Supplementary note: successive substitutions in a two-helix minibinder against an ABC system middle component

One lysine stood out on the target surface studied here, a positive charge set beside mostly nonpolar side chains. The target was the middle component of a three-component ABC system from Enterobacterales, and the sequence used may be only one domain of it. The binder was a minibinder of 64 residues, altered by one or two substitutions per round, always on the best design so far. All structures and outcomes described below were computed, not measured, so whether any of these designs really binds is unknown.

Target sequence: MIVTHDIYAETNPAFCSLVISQFCNYYKLSVGKNPNIVLVYLILPLVLSNDLDQTFLKTNIKTGLLVWLDRNPSILINLDRRINSTLDISTEAIKFGCLTTILNLEDDGTISADISTLPRIKNNNAIMIKKSRQLGYWFSEMGSARATLEAMGLSL

Starting binder sequence: MSEKEKKKERIKIIFKFLDKLEDIVRELAKKMGKGKKSKKYYKKFFKKIDKLAEKFEKALEKIK

A model of the two together, with the target as the first chain:
Amino acid sequence: MIVTHDIYAETNPAFCSLVISQFCNYYKLSVGKNPNIVLVYLILPLVLSNDLDQTFLKTNIKTGLLVWLDRNPSILINLDRRINSTLDISTEAIKFGCLTTILNLEDDGTISADISTLPRIKNNNAIMIKKSRQLGYWFSEMGSARATLEAMGLSL
Amino acid sequence: MSEKEKKKERIKIIFKFLDKLEDIVRELAKKMGKGKKSKKYYKKFFKKIDKLAEKFEKALEKIK
């Protein structure tokens, strides 16, 4: 059973903006391009869900999205509910990032991060940072935002 | 327009874009819950995203 609303009620926009910045940075490190902003709406539902932490055991940036989903098909069952319950948190985190220049919304609808403006990240939330970084690589290797959404069970 | 005024106007444009984007993603989440996941749906979905990005780009151009 997934309890989506209570998990996200305690997360503030500044920390969520940092999580998003790690995703954007590692996506760009992987393929030299910024991610489409639509992809950001998948990050917090996956990173902030503690019940998914075990699915990241014995993975690294080279594992890949399709292998991760194949190992853990239950991730997709309630993804729509996770996305819906975090929409406002994601939007507020992106707004915070843009106000503080942690994030930059590009003219083409992609989003970039400027890590040089961040305070030093403490490892108190190391698992969430690890999850975000790995999703950056994994999503980037899909070749497009459409391919990522199709893999996440958003296509037939 | 001063640089300070341009920065404030840019933020307003970004926030308006993000609010509209959130509505489009909410629609996506509803379709996921109903099981409609066709390739034609994703083409239409990204067409909406592209149109929103075009409006965003044009709004930014007006304040340069």

The lysine is target Lys95, which formed a salt bridge with binder Asp19 in the starting model. Around it, the first binder helix placed Ile11, Ile14, Phe15, Phe17, Leu18, Leu21 and Val25 against a largely nonpolar target surface that included Ile37, Tyr41, Leu87 and Leu99. The second helix lay near target Val38 and the stretch from Ala145 to Leu156, where charged Arg146 and Glu150 sit among leucines.

Round 1 combined Ser38Phe and Tyr42Leu, both in the second helix. Ser38 had only grazed target Leu156, while Tyr42 had packed against Glu150, Leu154 and Ser155 and hydrogen-bonded to the backbone of the last two. It seemed that the Ser38Phe, Tyr42Leu variant would bind the target more strongly than the starting design, and it was carried forward. Phe38 now packed against Leu149, Gly153 and Leu154, and Leu42 against Leu149 and Glu150. Binder Leu28 also reached Leu149, and Gly33 formed a backbone-to-backbone hydrogen bond with Gly153. The added nonpolar contact may have outweighed the lost hydrogen bonds, but the two effects cannot be separated.

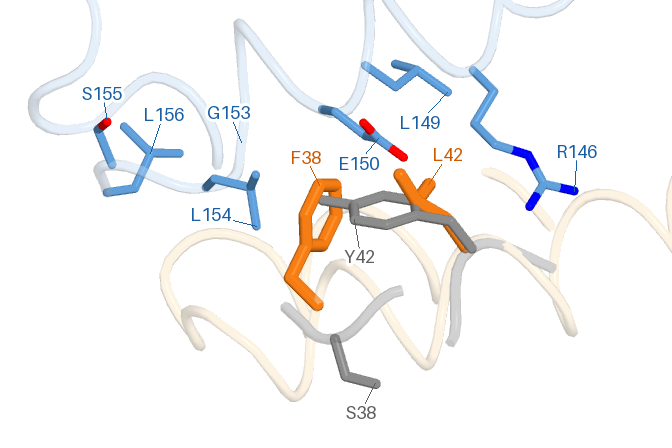
Close-up of Ser38Phe and Tyr42Leu, with the old side chains in gray, the new ones in orange and target residues Arg146, Leu149, Glu150, Gly153, Leu154, Ser155 and Leu156 in blue. Only one of the repeated predictions is pictured each time, with dashes for its possible hydrogen bonds; only those that persist from model to model count as bonds in the text.

Round 2 tested Leu42Ala in the second helix, where Leu42 packed against target Leu149 and Glu150. With Leu42Ala in place, the target was predicted to be engaged far worse than by the best design so far, which was kept. Ala42 merely brushed Glu150. The Gly33 hydrogen bond to Gly153 and the packing of Ile49 on Val38 also disappeared, although Lys43 gained contact with Arg146. Alanine was probably too small to fill the space that leucine had occupied.

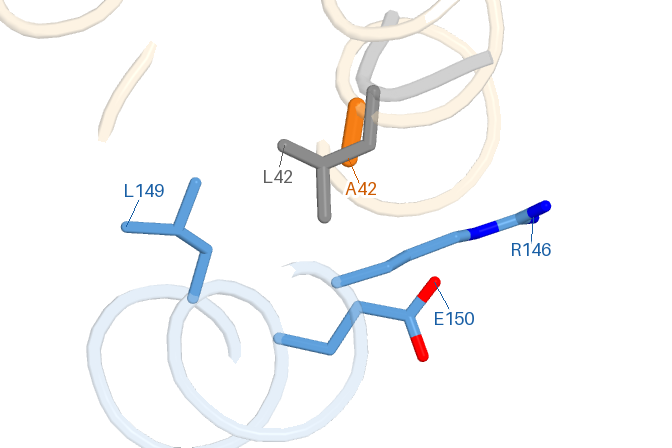
Close-up of Leu42Ala with target residues Arg146, Leu149 and Glu150.

Round 3 tested Phe38Ile in the second helix, at a residue packed against target Leu149, Gly153 and Leu154. Predicted binding strength for the Phe38Ile variant seemed lower than for the best design so far, and phenylalanine was retained. Ile38 still met Gly153 and Leu154 but no longer Leu149. The smaller, non-aromatic side chain probably covered less of this surface.

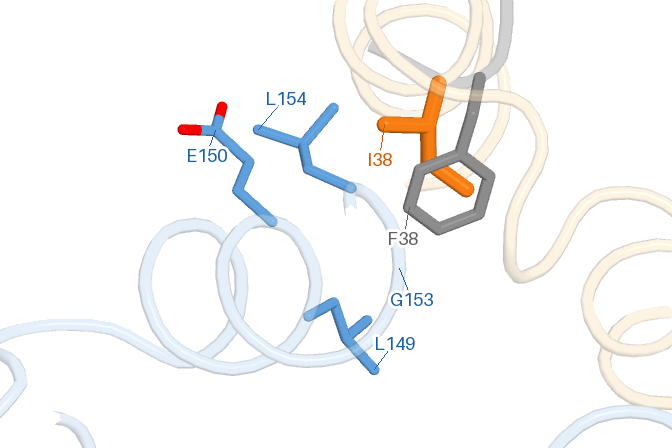
Close-up of Phe38Ile with target residues Leu149, Glu150, Gly153 and Leu154.

Round 4 tested Leu28Tyr near the end of the first helix, where Leu28 packed against target Leu149. It seemed that the Leu28Tyr variant would bind the target more strongly than the best design so far, and it took that place. Tyr28 packed against Ile83 and Leu149, and its side chain hydrogen-bonded to the backbone of Leu149 and Gly153. Elsewhere, Lys39 formed a salt bridge with Glu150, and Leu42 added contact with Arg146. Tyrosine probably suited the site by pairing an aromatic ring with a polar hydroxyl.

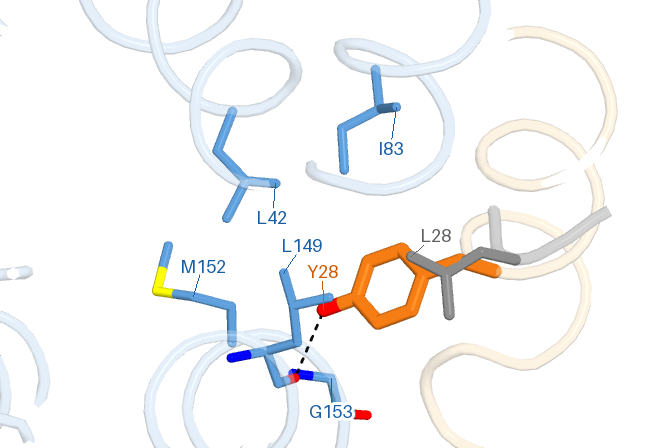
Close-up of Leu28Tyr with target residues Leu42, Ile83, Leu149, Met152 and Gly153.

Round 5 combined Arg26Glu in the first helix with Leu42Tyr in the second. Arg26 had packed against target Leu87, and Leu42 against Arg146, Leu149 and Glu150. With Arg26Glu and Leu42Tyr in place, the target was predicted to be engaged far worse than by the best design so far, which stood. The model gave no dependable placement for the variant, so its new contacts could not be read. The larger, more polar tyrosine may have fitted poorly at position 42, but the charge reversal at position 26 could equally have contributed.

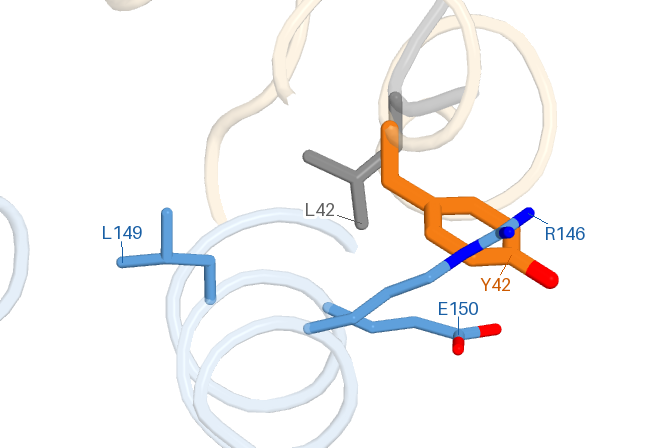
Close-up of Leu42Tyr, the variant laid onto the earlier design's pose, with target residues Arg146, Leu149 and Glu150.

Round 6 tested Glu22Lys in the first helix, where Glu22 packed against target Leu87 and hydrogen-bonded to Thr91. Predicted binding strength for the Glu22Lys variant seemed level with the best design so far, which was not replaced. Lys22 kept the contact with Leu87 and formed a salt bridge with Asp88. One polar interaction had apparently been exchanged for another of similar value.

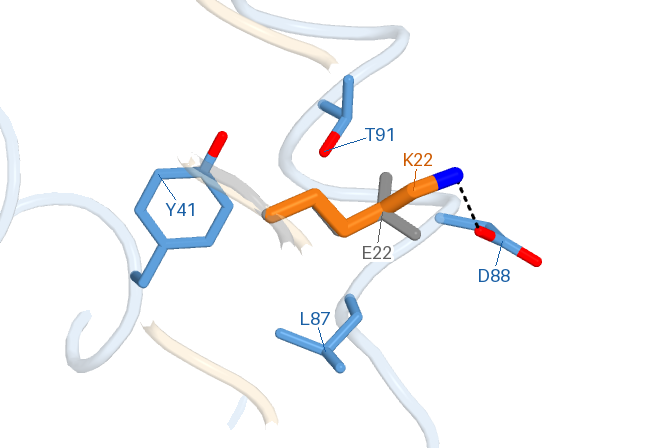
Close-up of Glu22Lys with target residues Tyr41, Leu87, Asp88 and Thr91.

Round 7 combined Tyr28Lys in the first helix with Lys39Leu in the second. Tyr28 had packed against target Ile83 and Leu149 and hydrogen-bonded to the backbone of Leu149 and Gly153; Lys39 had packed against Glu150 and Leu154 and paired in charge with Glu150. It seemed that the Tyr28Lys, Lys39Leu variant would bind the target far less strongly than the best design so far, and it was set aside. No reliable bound arrangement emerged. The changes removed an aromatic ring and a charge suited to Glu150, and either loss could have mattered.

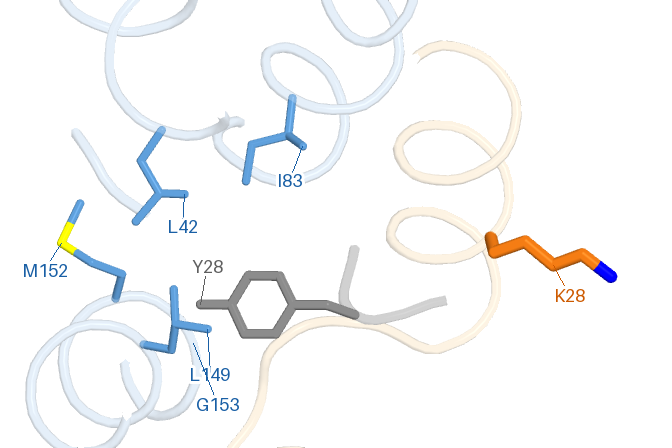
Close-up of Tyr28Lys, the variant laid onto the earlier design's pose, with target residues Leu42, Ile83, Leu149, Met152 and Gly153.

Round 8 combined Met32Gln, in the loop between the helices, with Ile49Pro in the second helix. Met32 had packed against target Leu79, Asp80, Ile83, Gly153 and Leu156, whereas Ile49 had lightly touched Asn36 and Val38. With Met32Gln and Ile49Pro in place, the target was predicted to be engaged far worse than by the best design so far, and neither substitution was kept. The modelled position was too uncertain to interpret. Proline is poorly suited to the middle of a helix, and glutamine is more polar than methionine; the round does not show which mattered more.

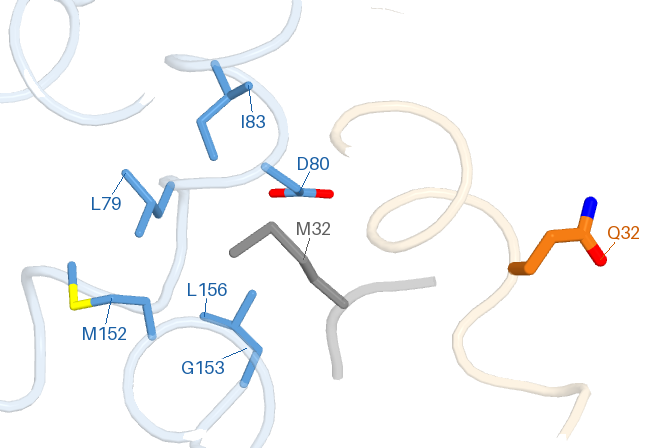
Close-up of Met32Gln, the variant laid onto the earlier design's pose, with target residues Leu79, Asp80, Ile83, Met152, Gly153 and Leu156.

Round 9 combined Glu22Leu in the first helix with Phe38Ser in the second. Glu22 had packed against target Leu87 and hydrogen-bonded to Thr91, and Phe38 had packed against Glu150, Gly153 and Leu154. Predicted binding strength for the Glu22Leu, Phe38Ser variant seemed far lower than for the best design so far, which remained in use. No trustworthy contacts could be assigned. Serine is small and polar where a large aromatic ring had been, a likely handicap, although the change at position 22 may have added to it.

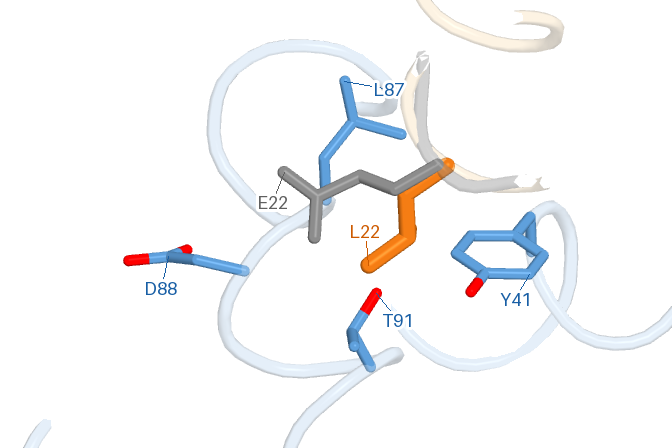
Close-up of Glu22Leu, the variant laid onto the earlier design's pose, with target residues Tyr41, Leu87, Asp88 and Thr91.

Round 10 combined Tyr28Glu in the first helix with Leu42Ala in the second. Tyr28 had packed against target Ile83 and Leu149, with hydrogen bonds to the backbone of Leu149 and Gly153, and Leu42 had packed against Arg146, Leu149 and Glu150. It seemed that the Tyr28Glu, Leu42Ala variant would bind the target far less strongly than the best design so far, and it was not adopted. Again, no dependable pose was available. Leu42Ala alone had already been costly in the earlier background, so the share owed to glutamate at position 28 remained unknown.

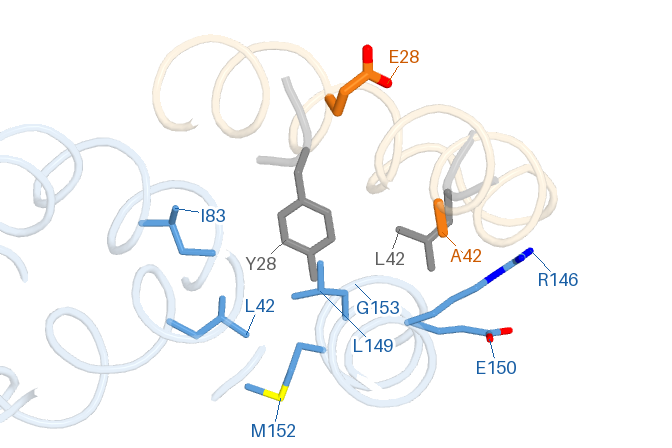
Close-up of Tyr28Glu and Leu42Ala, the variant laid onto the earlier design's pose, with target residues Leu42, Ile83, Arg146, Leu149, Glu150, Met152 and Gly153.

Round 11 combined Met32Phe and Gly35Lys, both in the loop. Met32 had packed against target Leu79, Asp80, Ile83, Gly153 and Leu156, and Gly35 had skimmed Leu154. With Met32Phe and Gly35Lys in place, the target was predicted to be engaged far worse than by the best design so far, which was retained. Phe32 kept only a slight contact with Gly153, and Lys35 had no lasting one. Tyr28 lost its packing and hydrogen bond at Leu149, and Gly33 its backbone pairing with Gly153. The bulk of the new side chains may have disturbed the loop, but the two were not tested apart.

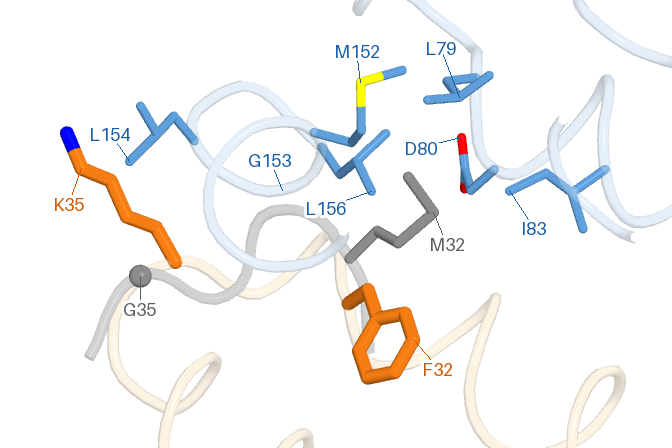
Close-up of Met32Phe and Gly35Lys with target residues Leu79, Asp80, Ile83, Met152, Gly153, Leu154 and Leu156.

Round 12 combined Leu42Met and Phe45Glu in the second helix. Leu42 had packed against target Arg146, Leu149 and Glu150, and Phe45 against Val38 and Leu149. Predicted binding strength for the Leu42Met, Phe45Glu variant seemed lower than for the best design so far, and both residues were left as they had been. Met42 kept Leu149 and Glu150 but lost Arg146, while Glu45 had no lasting target contact. Binder Leu21 gained Val38, but the salt bridge from Lys39 to Glu150 was lost. A charged side chain probably suited nonpolar Val38 and Leu149 poorly, though the methionine may also have contributed.

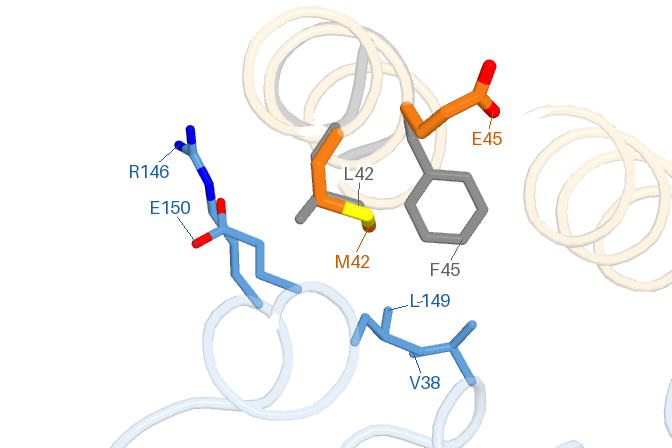
Close-up of Leu42Met and Phe45Glu with target residues Val38, Arg146, Leu149 and Glu150.

Round 13 tested Lys43Asp in the second helix, where Lys43 packed against target Arg146 despite their like charges. It seemed that the Lys43Asp variant would bind the target about as strongly as the best design so far, which stayed in place. Asp43 formed a salt bridge with Arg146, and the backbone of Lys39 also hydrogen-bonded to that arginine, while Phe46 lost Val38. The contacts did not show why the better charge match brought no clear benefit.

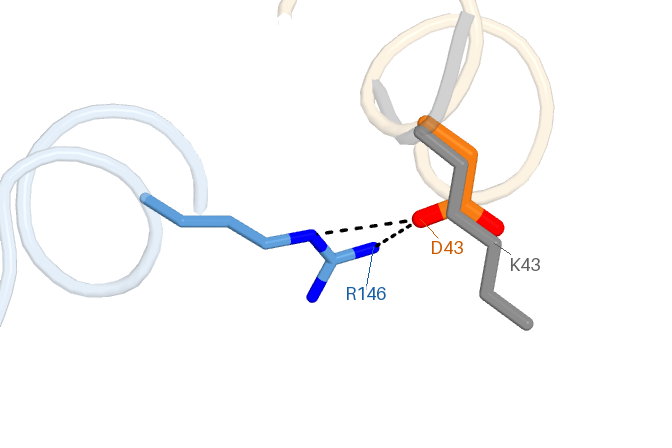
Close-up of Lys43Asp with target residue Arg146.

Round 14 tested Lys55Asp in the second helix, at a residue without a lasting target contact. With Lys55Asp in place, the target was predicted to be engaged as well as by the best design so far, and the lysine was kept. Asp55 made no lasting contact either, which probably explains why even a reversal of charge had little effect.

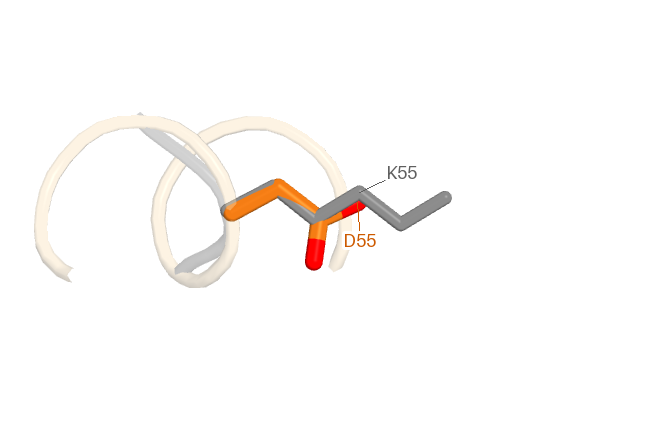
Close-up of Lys55Asp, with no target residue close enough to be drawn.

Round 15 combined Phe17Gln in the first helix with Phe46Thr in the second. Phe17 had packed against target Ile37 and Leu105, and Phe46 against Val38, Ala145, Arg146 and Leu149. Predicted binding strength for the Phe17Gln, Phe46Thr variant seemed far lower than for the best design so far, which was left unchanged. The model did not settle on a usable placement. Two aromatic rings had given way to smaller or more polar side chains on a mostly nonpolar surface, a likely but unseparated cause.

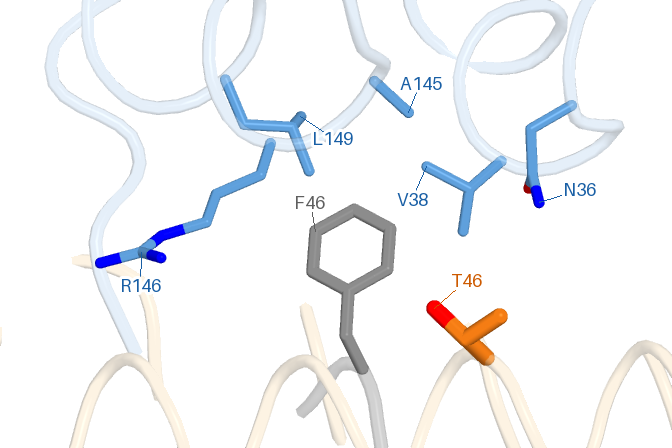
Close-up of Phe46Thr with target residues Asn36, Val38, Ala145, Arg146 and Leu149.

Round 16 combined Phe15Tyr and Glu22Asp in the first helix. Phe15 had packed against target Lys95 and Leu99, and Glu22 against Leu87 with a hydrogen bond to Thr91. It seemed that the Phe15Tyr, Glu22Asp variant would bind the target far less strongly than the best design so far, and it was dropped. The binder was modelled in a different pose: Tyr15 hydrogen-bonded to Arg146 and packed against Leu154 and Leu156, and Asp22 hydrogen-bonded to Asn36. These contacts do not explain why two such modest substitutions accompanied so large a shift.

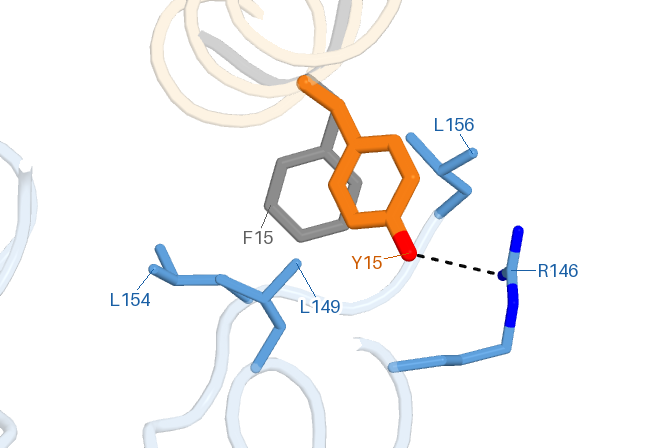
Close-up of Phe15Tyr, the old binder laid onto the new pose, with target residues Arg146, Leu149, Leu154 and Leu156.

Round 17 combined Phe17Thr and Tyr28Arg in the first helix. Phe17 had packed against target Ile37 and Leu105, and Tyr28 against Ile83 and Leu149, with hydrogen bonds to the backbone of Leu149 and Gly153. With Phe17Thr and Tyr28Arg in place, the target was predicted to be engaged far worse than by the best design so far, which was kept. No new contacts could be read with any assurance. Both substitutions removed an aromatic ring, a plausible shared cause.

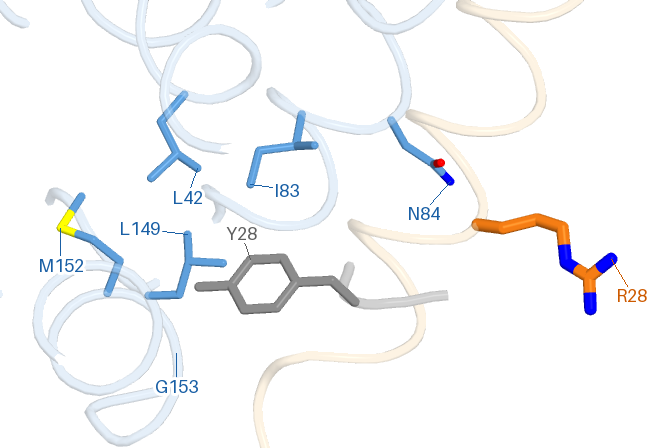
Close-up of Tyr28Arg, the variant laid onto the earlier design's pose, with target residues Leu42, Ile83, Asn84, Leu149, Met152 and Gly153.

Round 18 tested Ala53Ile in the second helix, where Ala53 lightly touched target Asp107 and Asp108. Predicted binding strength for the Ala53Ile variant seemed level with the best design so far, and alanine was retained. Ile53 packed against Asp108 and Gly109. A larger nonpolar side chain probably had little to gain beside a charged aspartate and a glycine.

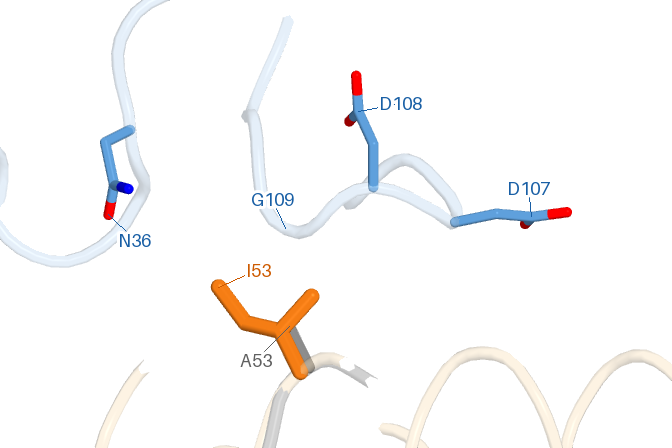
Close-up of Ala53Ile with target residues Asn36, Asp107, Asp108 and Gly109.

The best design overall was therefore the one from round 4, which differed from the starting binder by Ser38Phe, Tyr42Leu and Leu28Tyr.

Final binder sequence: MSEKEKKKERIKIIFKFLDKLEDIVREYAKKMGKGKKFKKYLKKFFKKIDKLAEKFEKALEKIK

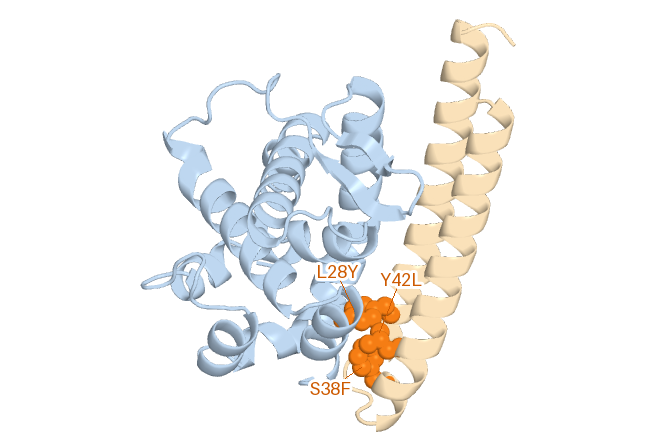
The whole final complex, with the target in pale blue, the binder in pale orange and the side chains that differ from the start as orange spheres.

Taken together, the predictions favored a binder that covers target Leu149 and its neighbors with well-sized, mostly nonpolar side chains. The clearest evidence came from substitutions made alone: tyrosine was preferred to leucine at position 28, phenylalanine to isoleucine at 38, and leucine to alanine at 42. Lysine, glutamate and arginine at position 28 all accompanied large predicted losses, but always beside a second change. Tyrosine and methionine at 42 likewise appeared only in losing pairs.

The predictions also favored keeping Met32 in the loop and the aromatic residues Phe15, Phe17, Phe45 and Phe46, although every test of these was paired. Asp19 opposite Lys95 was never varied, and Lys39 opposite Glu150 was changed only together with Tyr28; both are sensible charge matches to preserve, not proven requirements. Position 22 accepted glutamate or lysine, whereas leucine and aspartate there were seen only in losing pairs. Positions 43, 53 and 55 tolerated the single changes tried. What to avoid, on this evidence, is a side chain too small at 38 or 42 and, more tentatively, charged or strongly polar replacements where the binder meets the target's nonpolar surface, or proline within the second helix.